# Substitutions in a minibinder against bis(5'-nucleosyl)-tetraphosphatase

The target was bacterial bis(5'-nucleosyl)-tetraphosphatase (symmetrical).

Target sequence: MIPEERAHLVDLVAGRVPKKRLKHMLRVETLAVRLARFWGVSEEKASVASLLHDIVRDEPESTLLELVKDTDDPLAREMAETSAPVVLHAPVGALIARRDFGVDDPEILRAIALHTTGASHMDRLAMIVFLADYCESGRHFAGVEEVRSLLFSSLETAMLRALAQTLSYLRQHSRPMDRHTVDAAAAFACLAAEDSQRLRQA

Starting binder: MTKEEQDKIKEKFVSKNLGPLELVSEEAKKNGNEELALELLEIAYEISLFATEYYLKNMDKDFVEEVKKELEKGYEEILKKFLEKR

The predicted pose of the binder on its target:
Amino acid sequence: MIPEERAHLVDLVAGRVPKKRLKHMLRVETLAVRLARFWGVSEEKASVASLLHDIVRDEPESTLLELVKDTDDPLAREMAETSAPVVLHAPVGALIARRDFGVDDPEILRAIALHTTGASHMDRLAMIVFLADYCESGRHFAGVEEVRSLLFSSLETAMLRALAQTLSYLRQHSRPMDRHTVDAAAAFACLAAEDSQRLRQA
Amino acid sequence: MTKEEQDKIKEKFVSKNLGPLELVSEEAKKNGNEELALELLEIAYEISLFATEYYLKNMDKDFVEEVKKELEKGYEEILKKFLEKR
């Protein structure tokens, strides 16, 4: 993405979110672009997905529910029916990225939609955005360094560690689990084992 | 729900979750890093317990505990085979 296009997108996003949210989104972009470069994924797509992933994060829950109520998007409808409202900003964010920011790329939209819960199938862009959001330089929660240490070794193992930490946290605090996160963790257990073998060979 | 119906659900669910554990064990054995391999296997087992709690959340608690105990037995067998030498 040329610098002028990025600057324009940042200005549009700055008009839609609190300053603190924008700083988070910029930190996510920084890490996501580094990961995209390392893993051979489009840096431009990583930048766009990161700058938009939280575009509706600070909207009232009632606004998010209204936006999913009228959607034809199958993932957003399913998450509205089965997921806690707190994760709905991801699929709604994808809807808004398409509607208000002209994003039509299905890889970018899916990376935005999956950045909270994950999914059993995620391409590298979706994994990169998820992990960048989880690990950006402002994060200081317990266990984040374990995931950070894997980012440039195995995306699949980093995903598995992050998803397992998430499930442990939810159980420890008696918070509801999400089907997509449970299914994602199971899938990444197998993928991480396979990827570790390939890394050993490289 | 009859005992027969419960046993069929238990068998199907346990088999579905132990299959991935066997796969992780087999792939991890090919890994030259035994410590990482054990960590992956343990994480996969913990995930199977989370899946059990989530997907069987509307079942009787004694039944859910029975399923978890059978998963634990299967995990212990897989772990034992993983640690065995030729």

All structures and binding effects described here were computed, not measured.

## N31T

Binder residue N31, in helix 1, rested against target S196. When N31T was introduced into the starting design, predicted binding improved.

T31 retained that contact and also reached target R200. Its branched side chain may have offered a better packing surface while remaining polar. This variant became the baseline.

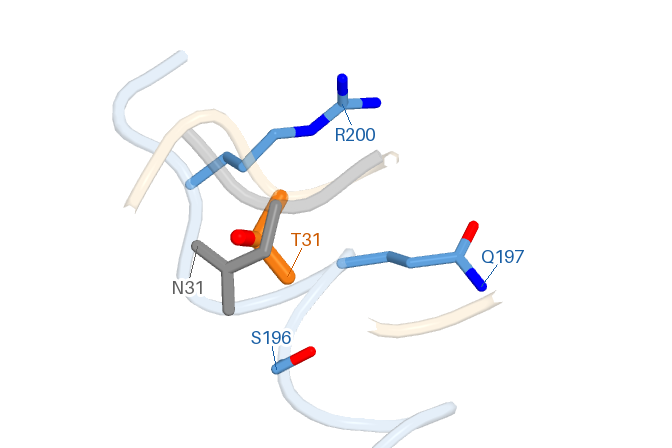
Close-up of N31T with target S196, Q197 and R200, showing the old side chain in gray, the new one in orange and target residues in blue. These views use one predicted model apiece and draw its polar contacts as dashes; the text follows the consensus of the predictions, so the two can differ.

## E27N and I47V

Binder E27, in helix 1, lay against target A193 and E194, while I47, in helix 2, met target A185 and A186. Introduced into the baseline, E27N and I47V produced a gain in predicted binding.

N27 formed a hydrogen bond to the target's A193 backbone and touched Q197, and V47 kept isoleucine's partners. Binder P20 took over contacts with target A189 and C190 from V24. Removing an acid beside target E194 may have helped, as may trimming position 47, but neither was tested alone. Both were carried forward.

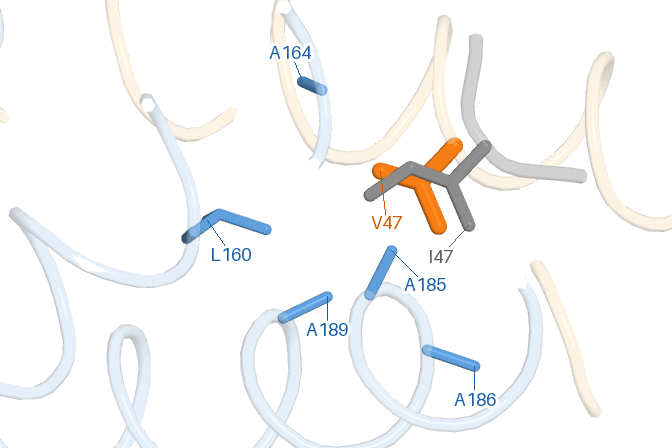
Close-up of I47V with target L160, A164, A185, A186 and A189.

## L36F and E53R

In binder helix 2, L36 touched target L199 and E53 formed a salt bridge with target R171. The bottom line on L36F with E53R was poorer predicted binding.

F36 added contacts with target T157 and S196, but R53 placed a positive charge beside R171. Turning attraction into repulsion plausibly outweighed any extra packing. The baseline stood.

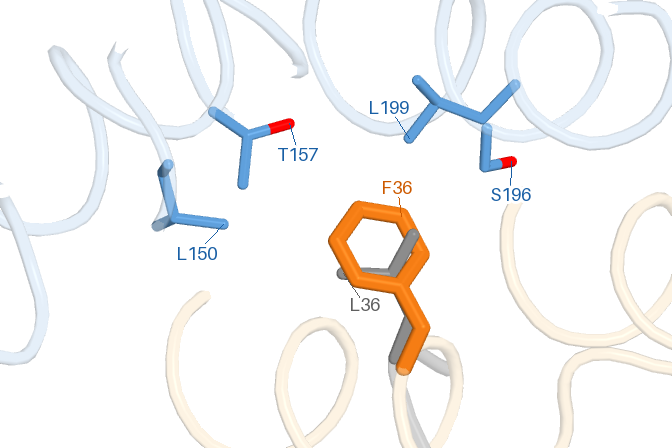
Close-up of L36F with target L150, T157, S196 and L199.

## V47F

Binder V47 sat against target A185 and A186. Comparing V47F with the baseline for predicted binding gave a large advantage to the baseline.

The variant could not be placed on the target with confidence, so its contacts were unknown. Alanines let a partner helix approach closely, and there was probably no room for a phenyl ring.

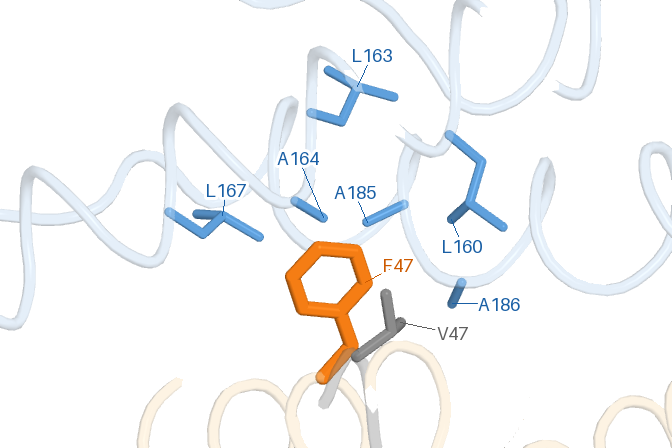
Close-up of V47F with target L160, L163, A164, L167, A185 and A186.

## L36Q and Y54R

Binder L36 contacted target L199, and Y54, in helix 2, nestled against target M177, R179 and V182. It seemed that L36Q with Y54R left predicted affinity far lower.

Q36 traded its hydrophobic contact for a hydrogen bond to target S196. R54 bonded to the M177 backbone and still touched R179 and V182, but replaced an aromatic ring with a positive charge near an arginine. The new hydrogen bonds apparently could not make up for lost nonpolar packing, and the pair was dropped.

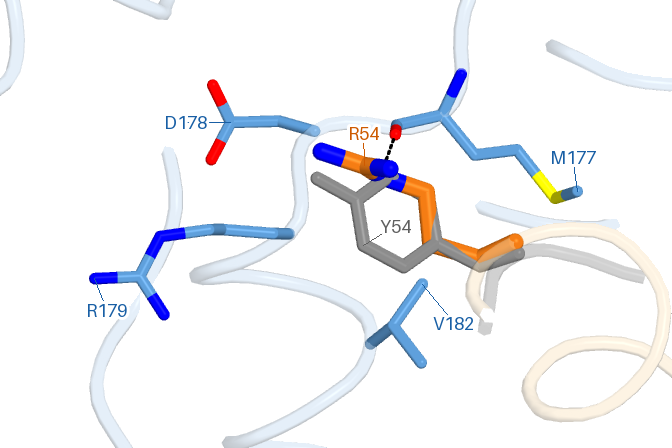
Close-up of Y54R with target M177, D178, R179 and V182.

## E39K and L40F

In binder helix 2, E39 only grazed target R161, and L40 lightly brushed target T157, L160, A192 and S196. Against the baseline, the E39K and L40F variant roughly tied on predicted affinity.

F40 settled against target L160, A189, A192 and A193, while K39 skimmed S149 and L150. Binder E46 picked up a salt bridge with R161, but N27 lost its bond to the A193 backbone. Gains and losses may have cancelled, and the baseline was retained.

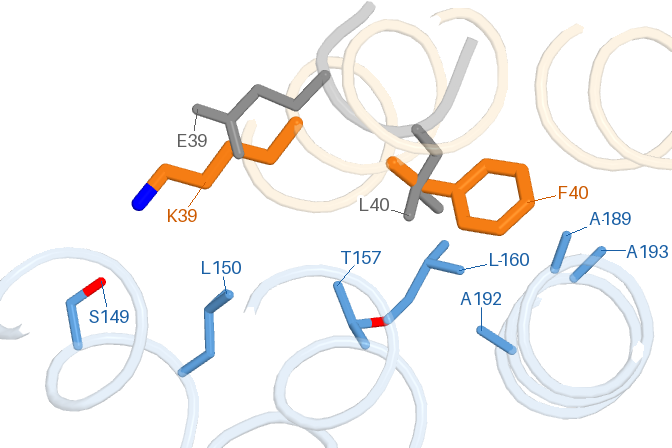
Close-up of L40F and E39K with target S149, L150, T157, L160, A189, A192 and A193.

## Y54L

The ring of binder Y54 lay against target M177, R179 and V182. When Y54L was introduced into the baseline, predicted binding was greatly weakened.

L54 still touched R179 and V182 but no longer reached M177, and binder Y55 lost its contact with V182. This lone substitution suggested that hydrophobicity was not enough: the site seemed to need tyrosine's broad, flat shape. Y54 stayed.

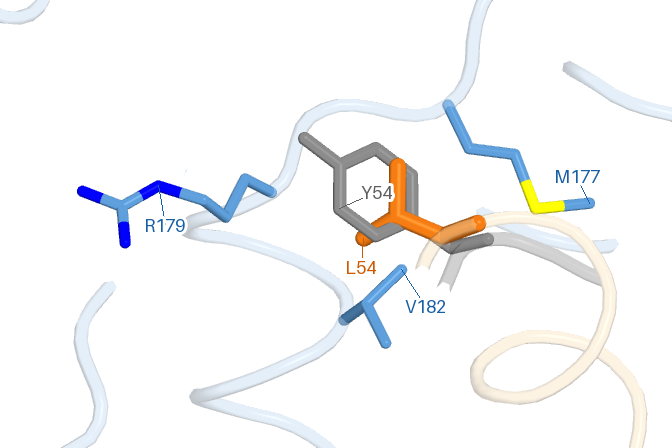
Close-up of Y54L with target M177, R179 and V182.

## E53D and Y55D

Binder E53 paired with target R171, while nearby Y55 touched target V182 and hydrogen-bonded to D183. Introduced into the baseline, E53D and Y55D produced a large loss in predicted binding.

D53 kept the charge but made no lasting target contact, presumably because it was too short. D55 gave up tyrosine's contacts for a salt bridge with target R179, and several helix 1 contacts also disappeared. The new ion pair was apparently poor compensation, and neither substitution was kept.

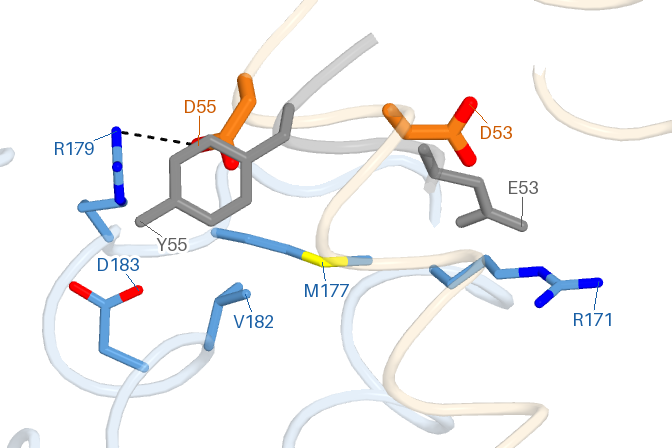
Close-up of Y55D and E53D with target R171, M177, R179, V182 and D183.

## E39Y and I43Y

Binder E39 was in marginal contact with target R161, and I43, a helical turn away, met target L160. For E39Y with I43Y, the bottom line was poorer predicted binding.

Y39 only skimmed target E146 and R161, whereas Y43 spread across L160, R161 and A164. Binder N27 also gained a hydrogen bond to target S196. These contacts did not explain the decline, and the baseline remained.

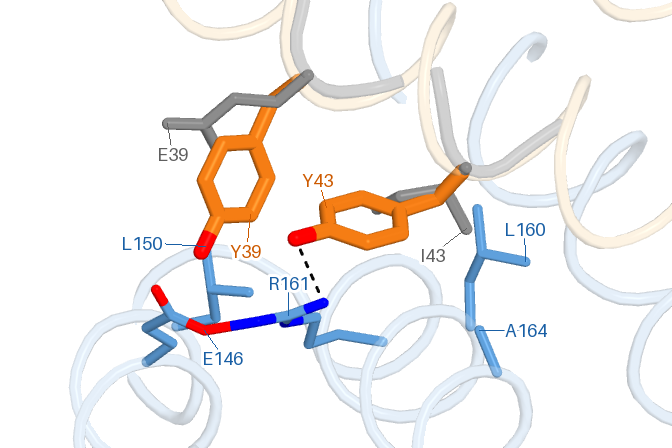
Close-up of I43Y and E39Y with target E146, L150, L160, R161 and A164.

## G19A and A51V

Binder G19, in helix 1, had no consistent target contact, and A51, in helix 2, just reached target V182. In predicted binding, G19A with A51V had the advantage over the baseline.

A19 stayed clear of the target, and V51 lightly touched V182 and A186. Elsewhere, binder N27 gained a hydrogen bond to target S196, and binder N33 gained one to the L199 backbone. Alanine may have steadied the helix, or valine may have adjusted the fit; their effects could not be separated. This variant became the baseline.

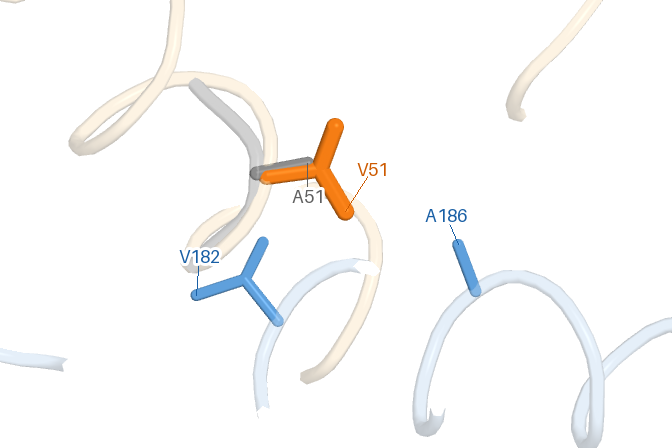
Close-up of A51V with target V182 and A186.

## K8E and I43T

Binder K8, in helix 1, lay away from the interface, while I43 now contacted target L160 and R161. K8E with I43T seemed to leave predicted affinity about where it was.

E8 likewise made no lasting contact. T43 still touched L160 and hydrogen-bonded to R161, perhaps offsetting its smaller nonpolar surface. Neither was adopted.

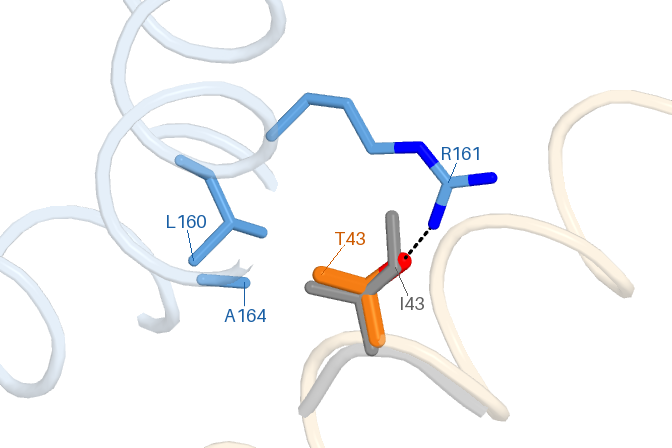
Close-up of I43T, made alongside K8E, with target L160, R161 and A164.

## S15A and I43T

Binder S15, in helix 1, had no regular target partner, and I43 rested on target L160 and R161. Against the baseline, the S15A and I43T variant essentially tied on predicted affinity.

A15 stayed off the target, and T43 repeated its earlier contacts. Binder E39 lost the salt bridge it made to R161 in this baseline, and binder N33 lost its bond to L199. A second tie suggested that threonine was tolerated at position 43, but the baseline stood.

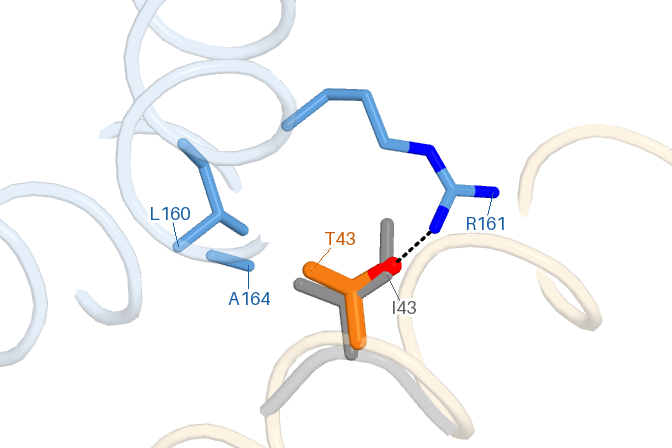
Close-up of I43T, made alongside S15A, with target L160, R161 and A164.

## N27V and Y55F

Binder N27 hydrogen-bonded to target S196 and the A193 backbone and touched Q197. Binder Y55 contacted target V182 and bonded to D183. When N27V and Y55F were introduced, predicted binding was greatly weakened.

The binder shifted on the target. V27 lay against S196 and Q197, while F55 only brushed V182 and D183. Neither side chain could form hydrogen bonds, so the pair probably removed anchors at opposite ends of the interface. It was discarded.

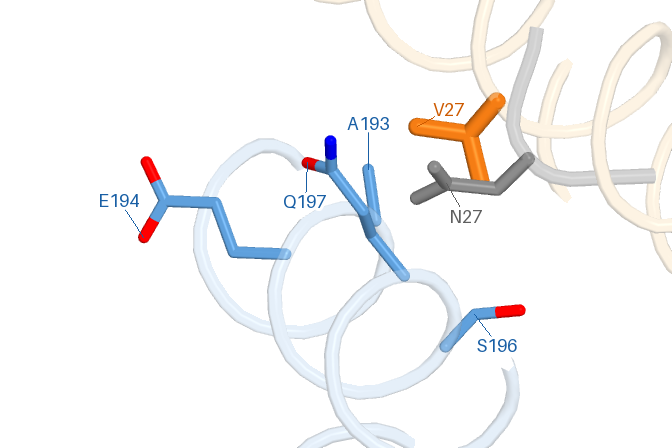
Close-up of N27V with target A193, E194, S196 and Q197.

## L23Y and V24A

In binder helix 1, L23 met target A193 and E194, and V24 met A193. Introduced into the baseline, L23Y and V24A produced a loss in predicted binding.

Y23 kept leucine's partners, but A24 scarcely reached A193. Binder N27 lost its contacts with target S196 and Q197, and binder N33 its bond to L199. The altered packing may have unsettled this polar network. The baseline was kept.

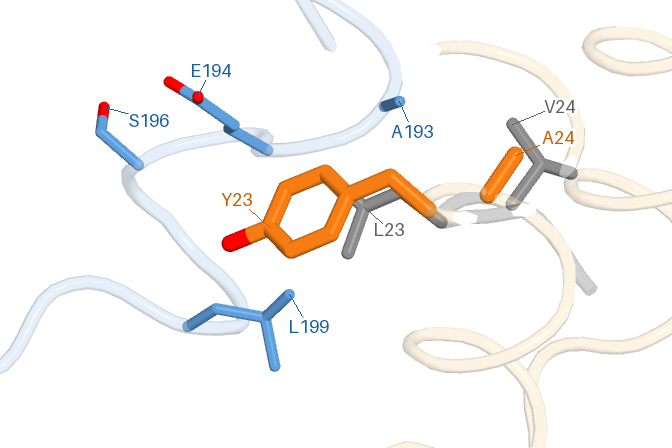
Close-up of L23Y and V24A with target A193, E194, S196 and L199.

## N33Y and F50Y

N33, in a binder loop, bonded to the backbone of target L199 and R200 and touched R200 and Q201. Binder F50, in helix 2, lay among target L167, S168, R171 and M177. The bottom line on N33Y with F50Y was much poorer predicted binding.

The binder adopted a different pose, with Y33 off the target and Y50 only grazing M177. Losing the asparagine's bonds or forcing a hydroxyl into the phenylalanine's site could each have been responsible. Neither was carried forward.

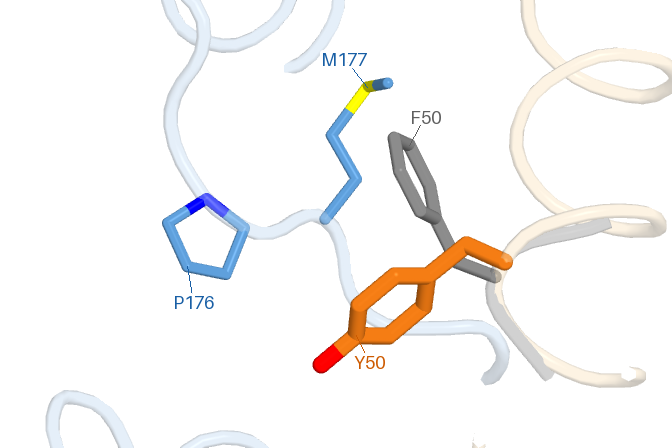
Close-up of F50Y with target P176 and M177, with the baseline binder superimposed on the variant's pose.

## The resulting design

The best design combined G19A, E27N, N31T, I47V and A51V. It had a confidently modelled interface and far better predicted binding than the start.

Final binder: MTKEEQDKIKEKFVSKNLAPLELVSENAKKTGNEELALELLEIAYEVSLFVTEYYLKNMDKDFVEEVKKELEKGYEEILKKFLEKR

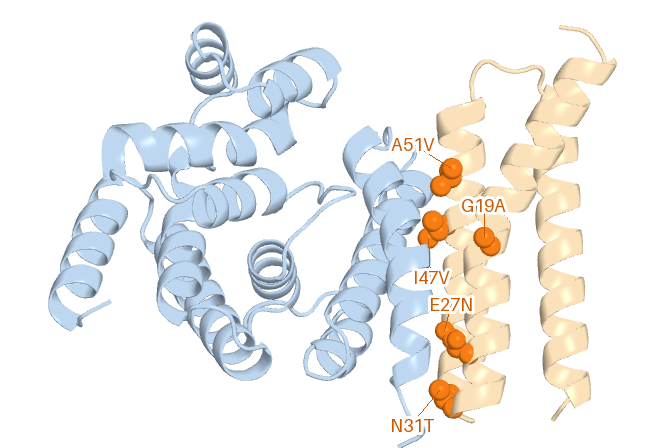
The whole final complex, with the target in pale blue, the binder in pale orange and side chains that differ from the start as orange spheres.

## What this target wants from a binder

On binder helix 2, the predictions favored tyrosine at 54 against target M177, R179 and V182, and a compact hydrophobic residue at 47 facing A185. Paired substitutions, though less conclusive, supported phenylalanine at 50, a glutamate at 53 long enough to reach target R171, and tyrosine at 55 bonding to D183. Leucine at 36 covered target L199, while position 43 accepted isoleucine or threonine against L160 and R161.

On helix 1 and the following loop, the predictions favored aliphatic residues at 23 and 24 against target A193, threonine at 31, and asparagines at 27 and 33 bonding to the target backbone.

They disfavored a bulky ring at 47, losing the ring at 54, a positive charge facing target R171, and removing the hydrogen-bonding anchors. Additional contacts alone did not ensure better predicted binding.